# Mutating a nanobody against an actinomycete cupin domain

The target is a cupin domain from Actinomycetes: MRHFVSESAESYVVGEVDVARWEQFGLGDVMPFNAMWYTVPPGVSSPRDCHPELELSVVISGTAAVETGGTITEVAKGSCFLLDSEEAHVIHNRSTDEPVMVFTTYWMPLGSTPDAVVAGEGTR

The starting nanobody (VHH), numbered sequentially along its chain, is: QVQLVESGGALVQPGGSLRLSCAASGFTLSKYDTRWYRQAPGKEREWVAGMNAFLGTISYEDSVKGRFTISRDDARNTVYLQMNSLKPEDTAVYYCNVEETESYWGQGTQVTVSS

Predicted complex (target, then binder):
Amino acid sequence: MRHFVSESAESYVVGEVDVARWEQFGLGDVMPFNAMWYTVPPGVSSPRDCHPELELSVVISGTAAVETGGTITEVAKGSCFLLDSEEAHVIHNRSTDEPVMVFTTYWMPLGSTPDAVVAGEGTR
Amino acid sequence: QVQLVESGGALVQPGGSLRLSCAASGFTLSKYDTRWYRQAPGKEREWVAGMNAFLGTISYEDSVKGRFTISRDDARNTVYLQMNSLKPEDTAVYYCNVEETESYWGQGTQVTVSS
């Protein structure tokens, strides 16, 4: 059994959102999907995002206001949402004092050709 | 003032390689989605490759998979497109794009693949 704690994970800021990607744990040989925790501070909205990966998310704390297709859906703690491939979205935190924390898994559509990622590139 | 400057476009023979660069100023590339597009004469601009800032993932248009590699050097605030096994159909002006509050584009760099 392996145990992971979001509070001690390395995180980065993307458009004011704190993101902790699970790739830091080196699970690529046992997990056939990607994962992350992210935290949207009170009153903040994530950048608009659109990508081929599907996302299955669960709200860990707070309430996420998920905007897709011109509609906003509030997703409470313990509830899940699925974003389809290329579904443009924004995650809003409408609370004035509570952060929204989300656990997300993401993967390429079934049958897609895996992208080539060259280890040891100058990327950071 | 956000600026994107592409360079590295050239005339190359089929099967050759090129590395395109896009240097950014006025913002930090790693905080935003970074993409390469191309436009061949008489055609619409098409997406080629992208780095998703939120997911930390890289994706490619099917016709370039296995031949092109997108990468980033955070110390230089520069994104690259390494293009290998070039074909005549890769001939285009290549543009770098960043999505922030607005969409920002570079001026483009010409790649010509011809014998």

All structures and effects on binding described here are computational predictions, not measurements.

## Round 1: F54→I

In the starting design, the first reference, CDR2 residue F54 lies against the target's V14, V17, V19, M36 and Y38, and its backbone hydrogen-bonds to target R21. With isoleucine here, predicted binding is essentially unchanged, and the reference stays.

In a shifted pose, I54 touches target V14, M36 and P47 and makes backbone hydrogen bonds to Y12 and R21. This greasy patch seems to accept a branched aliphatic group as readily as a ring.

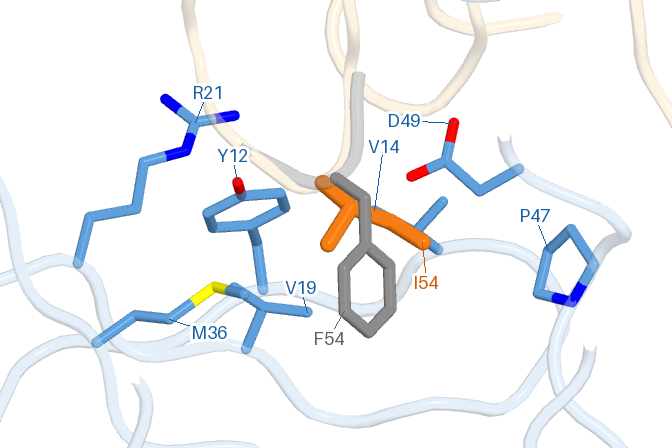
F54→I near target V14, R21, M36 and P47, with the old side chain gray, the new one orange and target residues blue. These views use one predicted model apiece and draw its polar contacts as dashes; the discussion ignores those that don't recur across predictions.

## Round 2: F54→R + L55→M + I58→P + S59→T

All these positions lie in CDR2. Beside F54, L55 nestles among target M36, H51, E53 and Y106, with a backbone hydrogen bond to Y106. I58 grazes target D115, and S59 grazes P52 and D115. The predicted loss is large, and the set is discarded.

The variant cannot be placed reliably on the target. Arginine would bring charge into a nonpolar patch and proline could distort the backbone, but neither is tested alone.

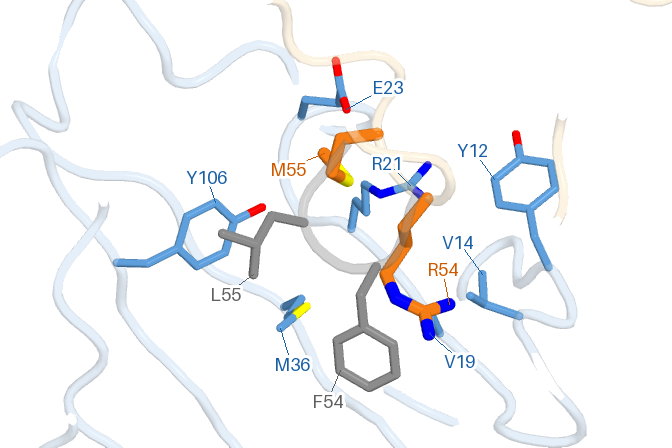
F54→R and L55→M, superposed on the reference pose, near target V14, V19, R21, M36 and Y106.

## Round 3: E100→T

E100, in CDR3, has no persistent contact with the target. Threonine is predicted to strengthen binding, and this variant becomes the reference.

The pose shifts, and T100 forms a main-chain hydrogen bond with the backbone of target R48. In CDR1, K31 bonds similarly to target G15, and Y32 settles against G15 and P47, while binder F54 leaves target M36 and Y38. A smaller, neutral side chain may let the nanobody approach this acidic target more closely.

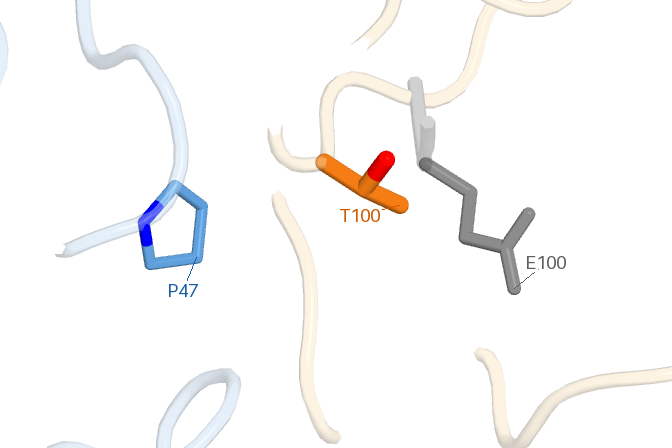
E100→T with target P47.

## Round 4: L55→M

Binder L55 still sits among target M36, H51, E53 and Y106, its backbone bonded to Y106. Methionine leaves predicted binding about the same and is not adopted.

M55 keeps touching H51, E53 and Y106 but loses the hydrogen bond and the contact with M36, which binder F54 picks up. Binder N52 and T57 also lose some packing. A flexible nonpolar residue of similar size appears to be an adequate substitute.

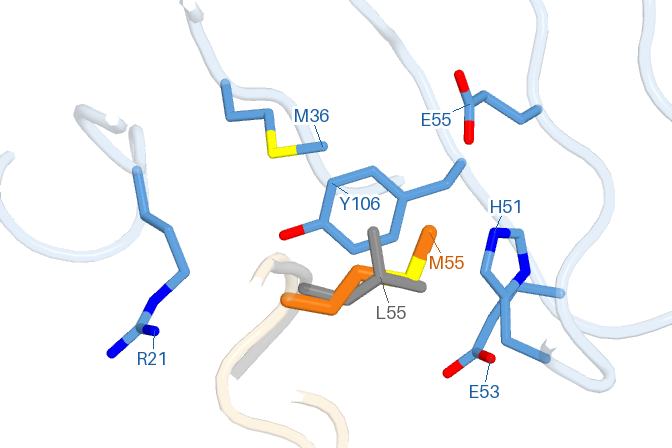
L55→M among target M36, H51, E53 and Y106.

## Round 5: A53→W

A53, in CDR2, touches target V14 and makes a backbone hydrogen bond to target Y12. With tryptophan, the modelled interface deteriorates sharply, so alanine stays.

W53 reaches target V14, G15, P47 and D49, hydrogen-bonding to the last. However, the pose shifts, and binder K31 and Y32 lose their hold on G15 and P47, although F54 recovers its original contacts with target R21, M36 and Y38. The bulky indole probably displaces CDR1.

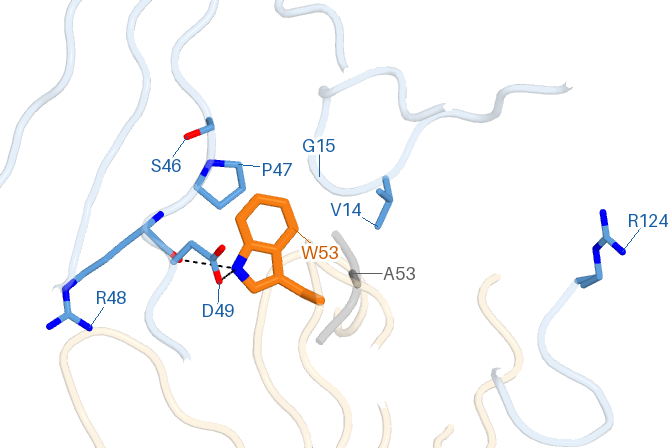
A53→W near target V14, G15, P47 and D49.

## Round 6: N52→Y

CDR2 residue N52 hydrogen-bonds to target D49 and rests against H51. Predicted binding is weaker with tyrosine, and the reference is retained.

Y52 lies against target H51 and P52 without bonding to D49. Binder F54 exchanges target P47 and D49 for M36 and Y38. The cost may come from leaving D49 without its partner while the binder's own acidic D33 is nearby.

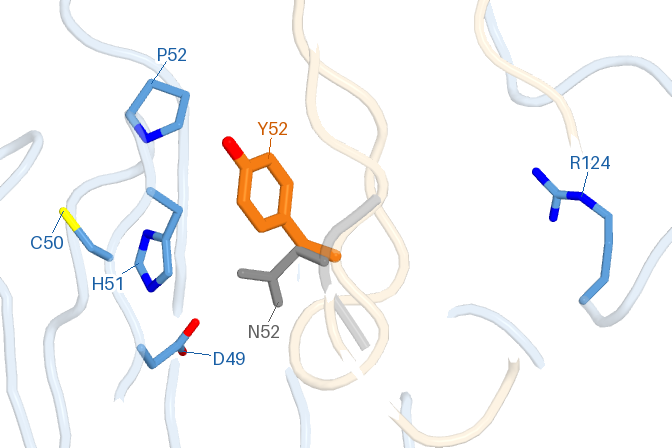
N52→Y beside target D49, H51 and P52.

## Round 7: R35→F + N52→Q + T57→D + I58→D

In CDR1, R35 only brushes target D49 and C50. In CDR2, N52 bonds to D49, T57 touches and hydrogen-bonds to target E53, and I58 has no lasting contact. Predicted binding is greatly reduced, and these mutations are dropped.

No convincing pose emerges. Removing a positive charge and adding aspartates, one facing E53, plausibly causes repulsion, though the individual effects cannot be separated.

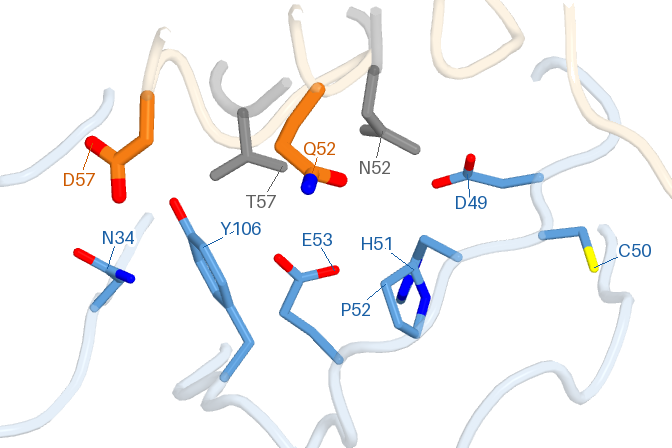
N52→Q and T57→D near target D49, H51, P52 and E53.

## Round 8: K31→N + D33→N + N52→Y + F54→I

In CDR1, K31 bonds backbone to backbone with target G15, and D33 sits close to the like-charged target D49. Binder N52 bonds to D49, while F54 covers target V14, V17, V19, P47 and D49, with a backbone bond to Y12. Together the mutations give a predicted gain and form the new reference.

The pose shifts. N31 touches target V14 and G15 and bonds to the G15 backbone. N33 hydrogen-bonds to D49 and the backbone of target C50, and Y52 lies along C50, H51 and P52. I54 contacts target V14, V19 and M36, and the backbones of binder residues 53 to 55 all bond to target R21. Binder Y32 leaves G15, and A53 leaves Y12 and V14.

Alone, N52→Y was a predicted loss and F54→I was neutral, so context matters. One interpretation is that N33 removes a repulsion and takes over the bond to D49, freeing position 52 for a ring. This round cannot credit any single mutation.

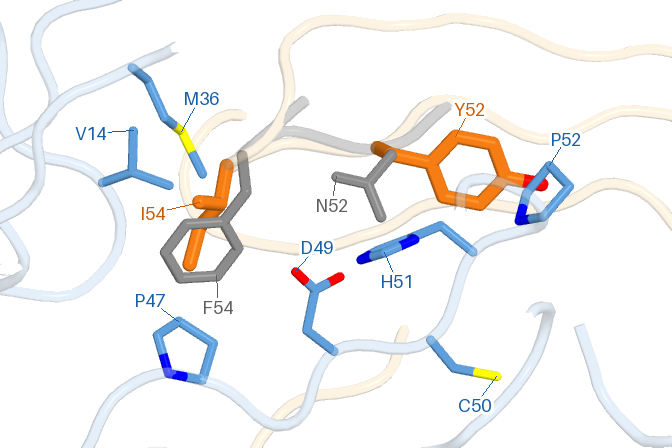
F54→I and N52→Y near target V14, M36, D49, H51 and P52.

## Round 9: I58→K

Binder I58 makes no sustained contact with the target. Predicted binding is improved by lysine, which is carried into the reference.

K58 has no steady partner either, and binder Y52 and T57 lose their packing against target C50 and E53, respectively. The contacts do not explain the result, though long-range attraction to the acidic target is possible.

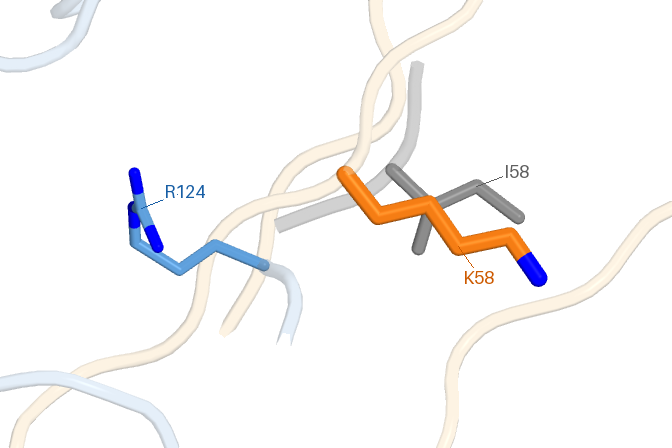
I58→K with target R124.

## Round 10: R35→K + Y52→L + L55→R + S59→A

Binder R35 now hydrogen-bonds to the backbone of target C50. Y52 rests on target H51 and P52, which S59 also skims. L55 occupies its pocket by target M36 and Y106, with backbone bonds to R21 and Y106. Predicted binding becomes far weaker, and the reference stands.

The resulting pose is too uncertain to interpret. Losing the ring at 52 and crowding arginine into the leucine pocket are both plausible causes.

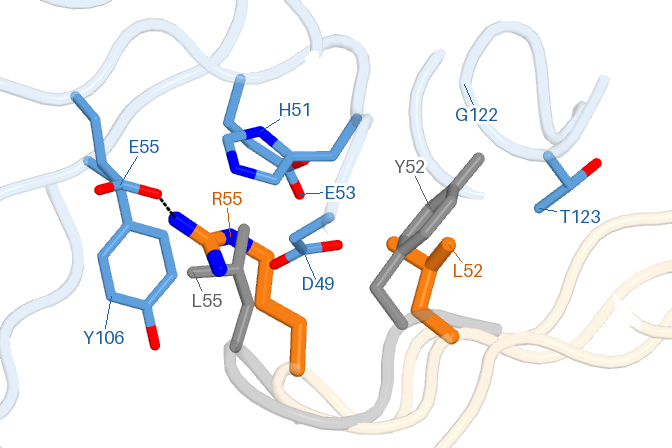
L55→R and Y52→L near target D49, H51, E53, E55 and Y106.

## Round 11: R35→E

Here the charge is reversed on binder R35, the residue bonded to the target's C50 backbone. The mutation is predicted to weaken binding and is not kept.

E35 finds no stable contact, although binder T57 regains its packing against target E53. Glutamate cannot donate a hydrogen bond to a backbone carbonyl, and its charge is probably unwelcome near target D49.

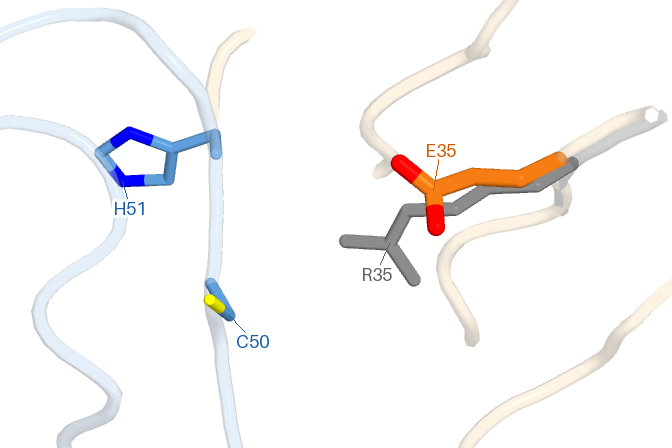
R35→E near target C50 and H51.

## Round 12: Y52→N

Binder Y52, lying against target H51 and P52, reverts to its starting identity. The result is a large predicted loss, so tyrosine remains.

N52 recovers its bond to target D49, but the pose shifts and binder N33 and R35 both lose their bonds to the target's C50 backbone. The preference of round 6 is thus reversed. With N33 available to serve D49, the ring seems more useful, perhaps because it holds CDR1 in register with C50.

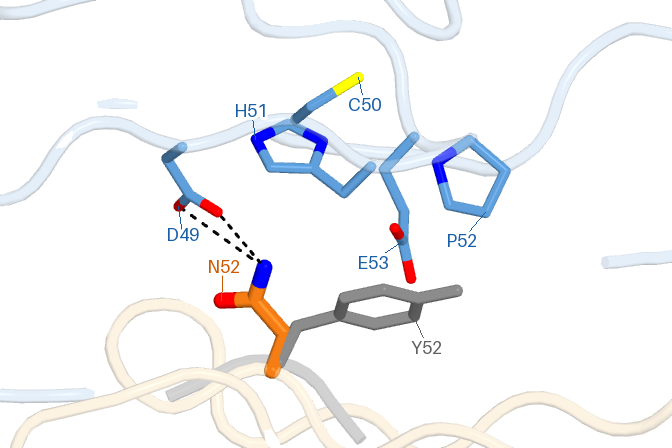
Y52→N beside target D49, C50, H51 and P52.

## Round 13: N31→R + N33→D + Y52→H + G56→D

Binder N31 bonds to the backbone of target G15, and N33 to D49 and C50. Y52 covers target H51 and P52, while G56, in CDR2, makes glancing contact with target R21. The modelled interface deteriorates severely, and none of these mutations is retained.

No dependable pose is found. D33 would again set a carboxylate against D49, but the other mutations may contribute too.

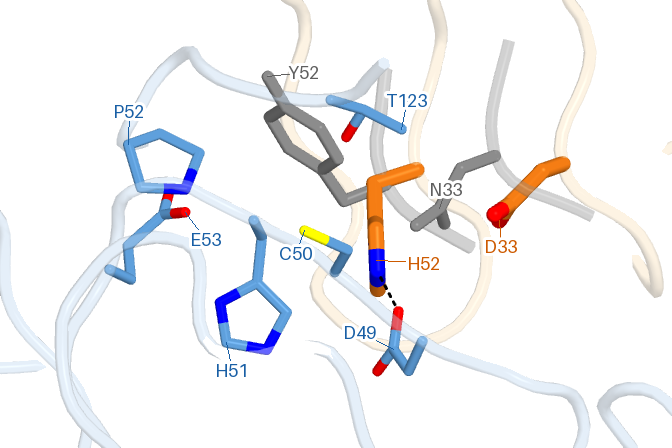
Y52→H and N33→D near target D49, C50, H51 and P52.

## Round 14: R35→G + I54→V + G56→E + E99→D

Binder R35 bonds to target C50, and I54 lies against target V14, V19, M36 and D49. G56 skirts target R21, and E99, in CDR3, forms a salt bridge with target R48. Predicted binding is much reduced, leaving the reference in place.

The docking is again uncertain. Shorter side chains at 35, 54 and 99 may fall short of their partners, and glutamate at 56 may crowd the turn.

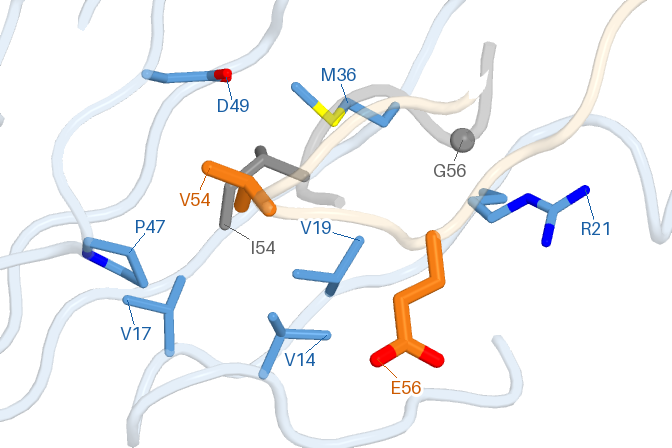
I54→V and G56→E near target V14, V19, R21 and M36.

## Round 15: N31→Y + Y32→W + Y52→W + T100→V

Binder N31 bonds to the target's G15 backbone, and Y52 rests on target H51 and P52. Y32 now has no consistent contact, and T100 only grazes target R48. The combination brings a predicted loss and is set aside.

Y31 touches target V14 and G15 without the hydrogen bond. W32 reaches target P47, W52 keeps the tyrosine's partners, and V100 makes no steady contact. The added aromatic surface may not repay the lost bond, though no mutation is isolated.

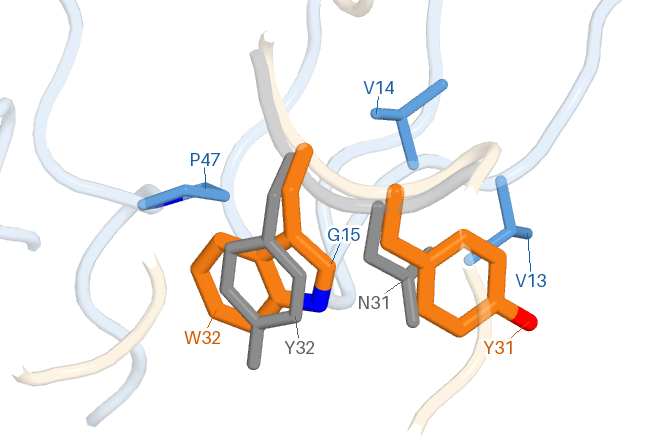
N31→Y and Y32→W near target V13, V14, G15 and P47.

## Round 16: S30→Y + N31→P + L55→I + S59→A

In CDR1, S30 lightly touches target V14, and N31 bonds to G15. Binder L55 fills its pocket with backbone bonds to target R21 and Y106, and S59 skims target P52. Predicted binding is weaker, and the reference is unchanged.

Y30 bonds to the backbone of target V13 and touches V14 and R124, but P31 only brushes V14 and G15. I55 keeps the pocket contacts yet loses the R21 bond, A59 stays peripheral, and binder I54 trades target V19 for P47. The lost bonds to G15 and R21 may outweigh the new contacts.

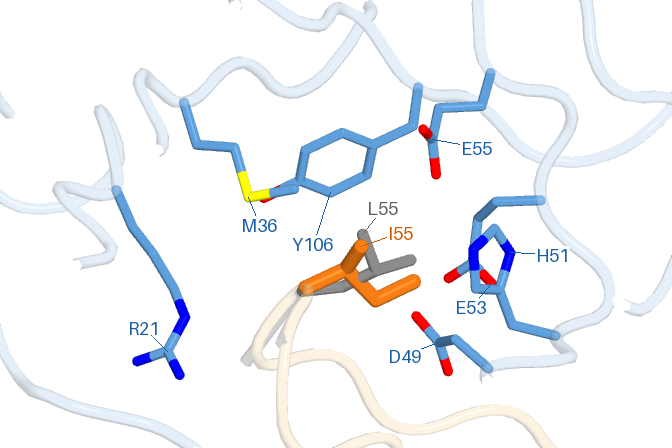
L55→I among target R21, M36, H51, E53 and Y106.

## Round 17: L55→Y

Binder L55 is enclosed by target M36, H51, E53 and Y106, its backbone bonded to R21 and Y106. Tyrosine is predicted to weaken binding greatly and is not adopted.

Y55 keeps the same neighbors and adds hydrogen bonds to target H51 and E55, but loses the backbone bond to Y106. Methionine lost that bond without a predicted penalty in round 4, so the likelier problem is fitting a large, rigid, polar-tipped ring into this pocket.

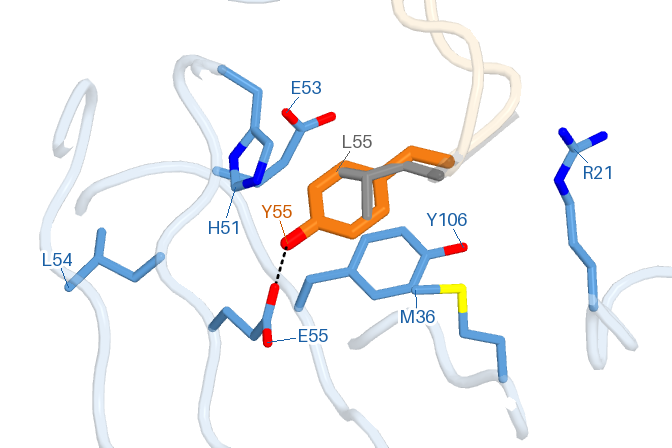
L55→Y among target R21, M36, H51, E55 and Y106.

## What the predictions favor

The best design overall comes from round 9 and carries K31→N + D33→N + N52→Y + F54→I + I58→K + E100→T. Its interface is modelled with confidence, and its predicted binding is far stronger than that of the starting nanobody.

Its sequence is: QVQLVESGGALVQPGGSLRLSCAASGFTLSNYNTRWYRQAPGKEREWVAGMYAILGTKSYEDSVKGRFTISRDDARNTVYLQMNSLKPEDTAVYYCNVETTESYWGQGTQVTVSS

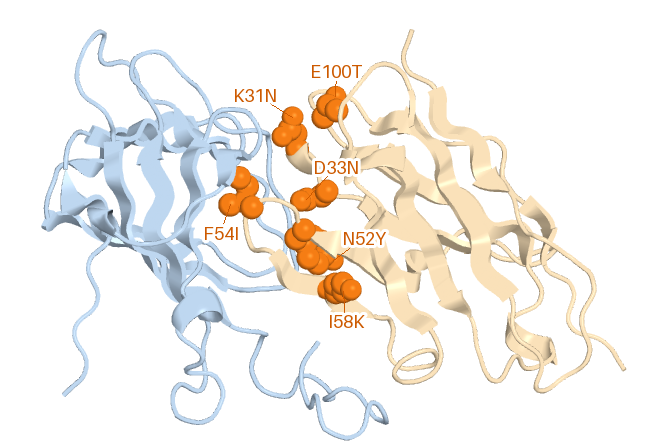
The final complex, with the target pale blue, the binder pale orange and side chains that differ from the start as orange spheres.

The predictions favor a compact, nonpolar CDR2 tip. Binder position 53 suits a small residue, and position 54 takes isoleucine or phenylalanine against target V14, V19 and M36. Position 55 suits leucine, or methionine in the one setting tested, between target M36, H51, E53 and Y106. The backbone of this tip bonds to target R21 and Y106.

Around the tip, the favored design offers hydrogen-bond donors: N31 to target G15, N33 to D49 and C50, R35 to C50, and T57 to E53. Tyrosine at 52, against target H51 and P52, is preferred only in the background that includes N33. At the edges, binder E99 pairs with target R48, and framework K65 bonds to the backbone of target T113. Threonine at 100 and lysine at 58 each give a predicted gain despite little direct contact in the final model.

The predictions argue against bulky rings at 53 or 55 and against acidic side chains facing the target's D49 to E53 loop. New contacts do not guarantee a predicted gain, since both W53 and Y55 add hydrogen bonds while making predicted binding far weaker.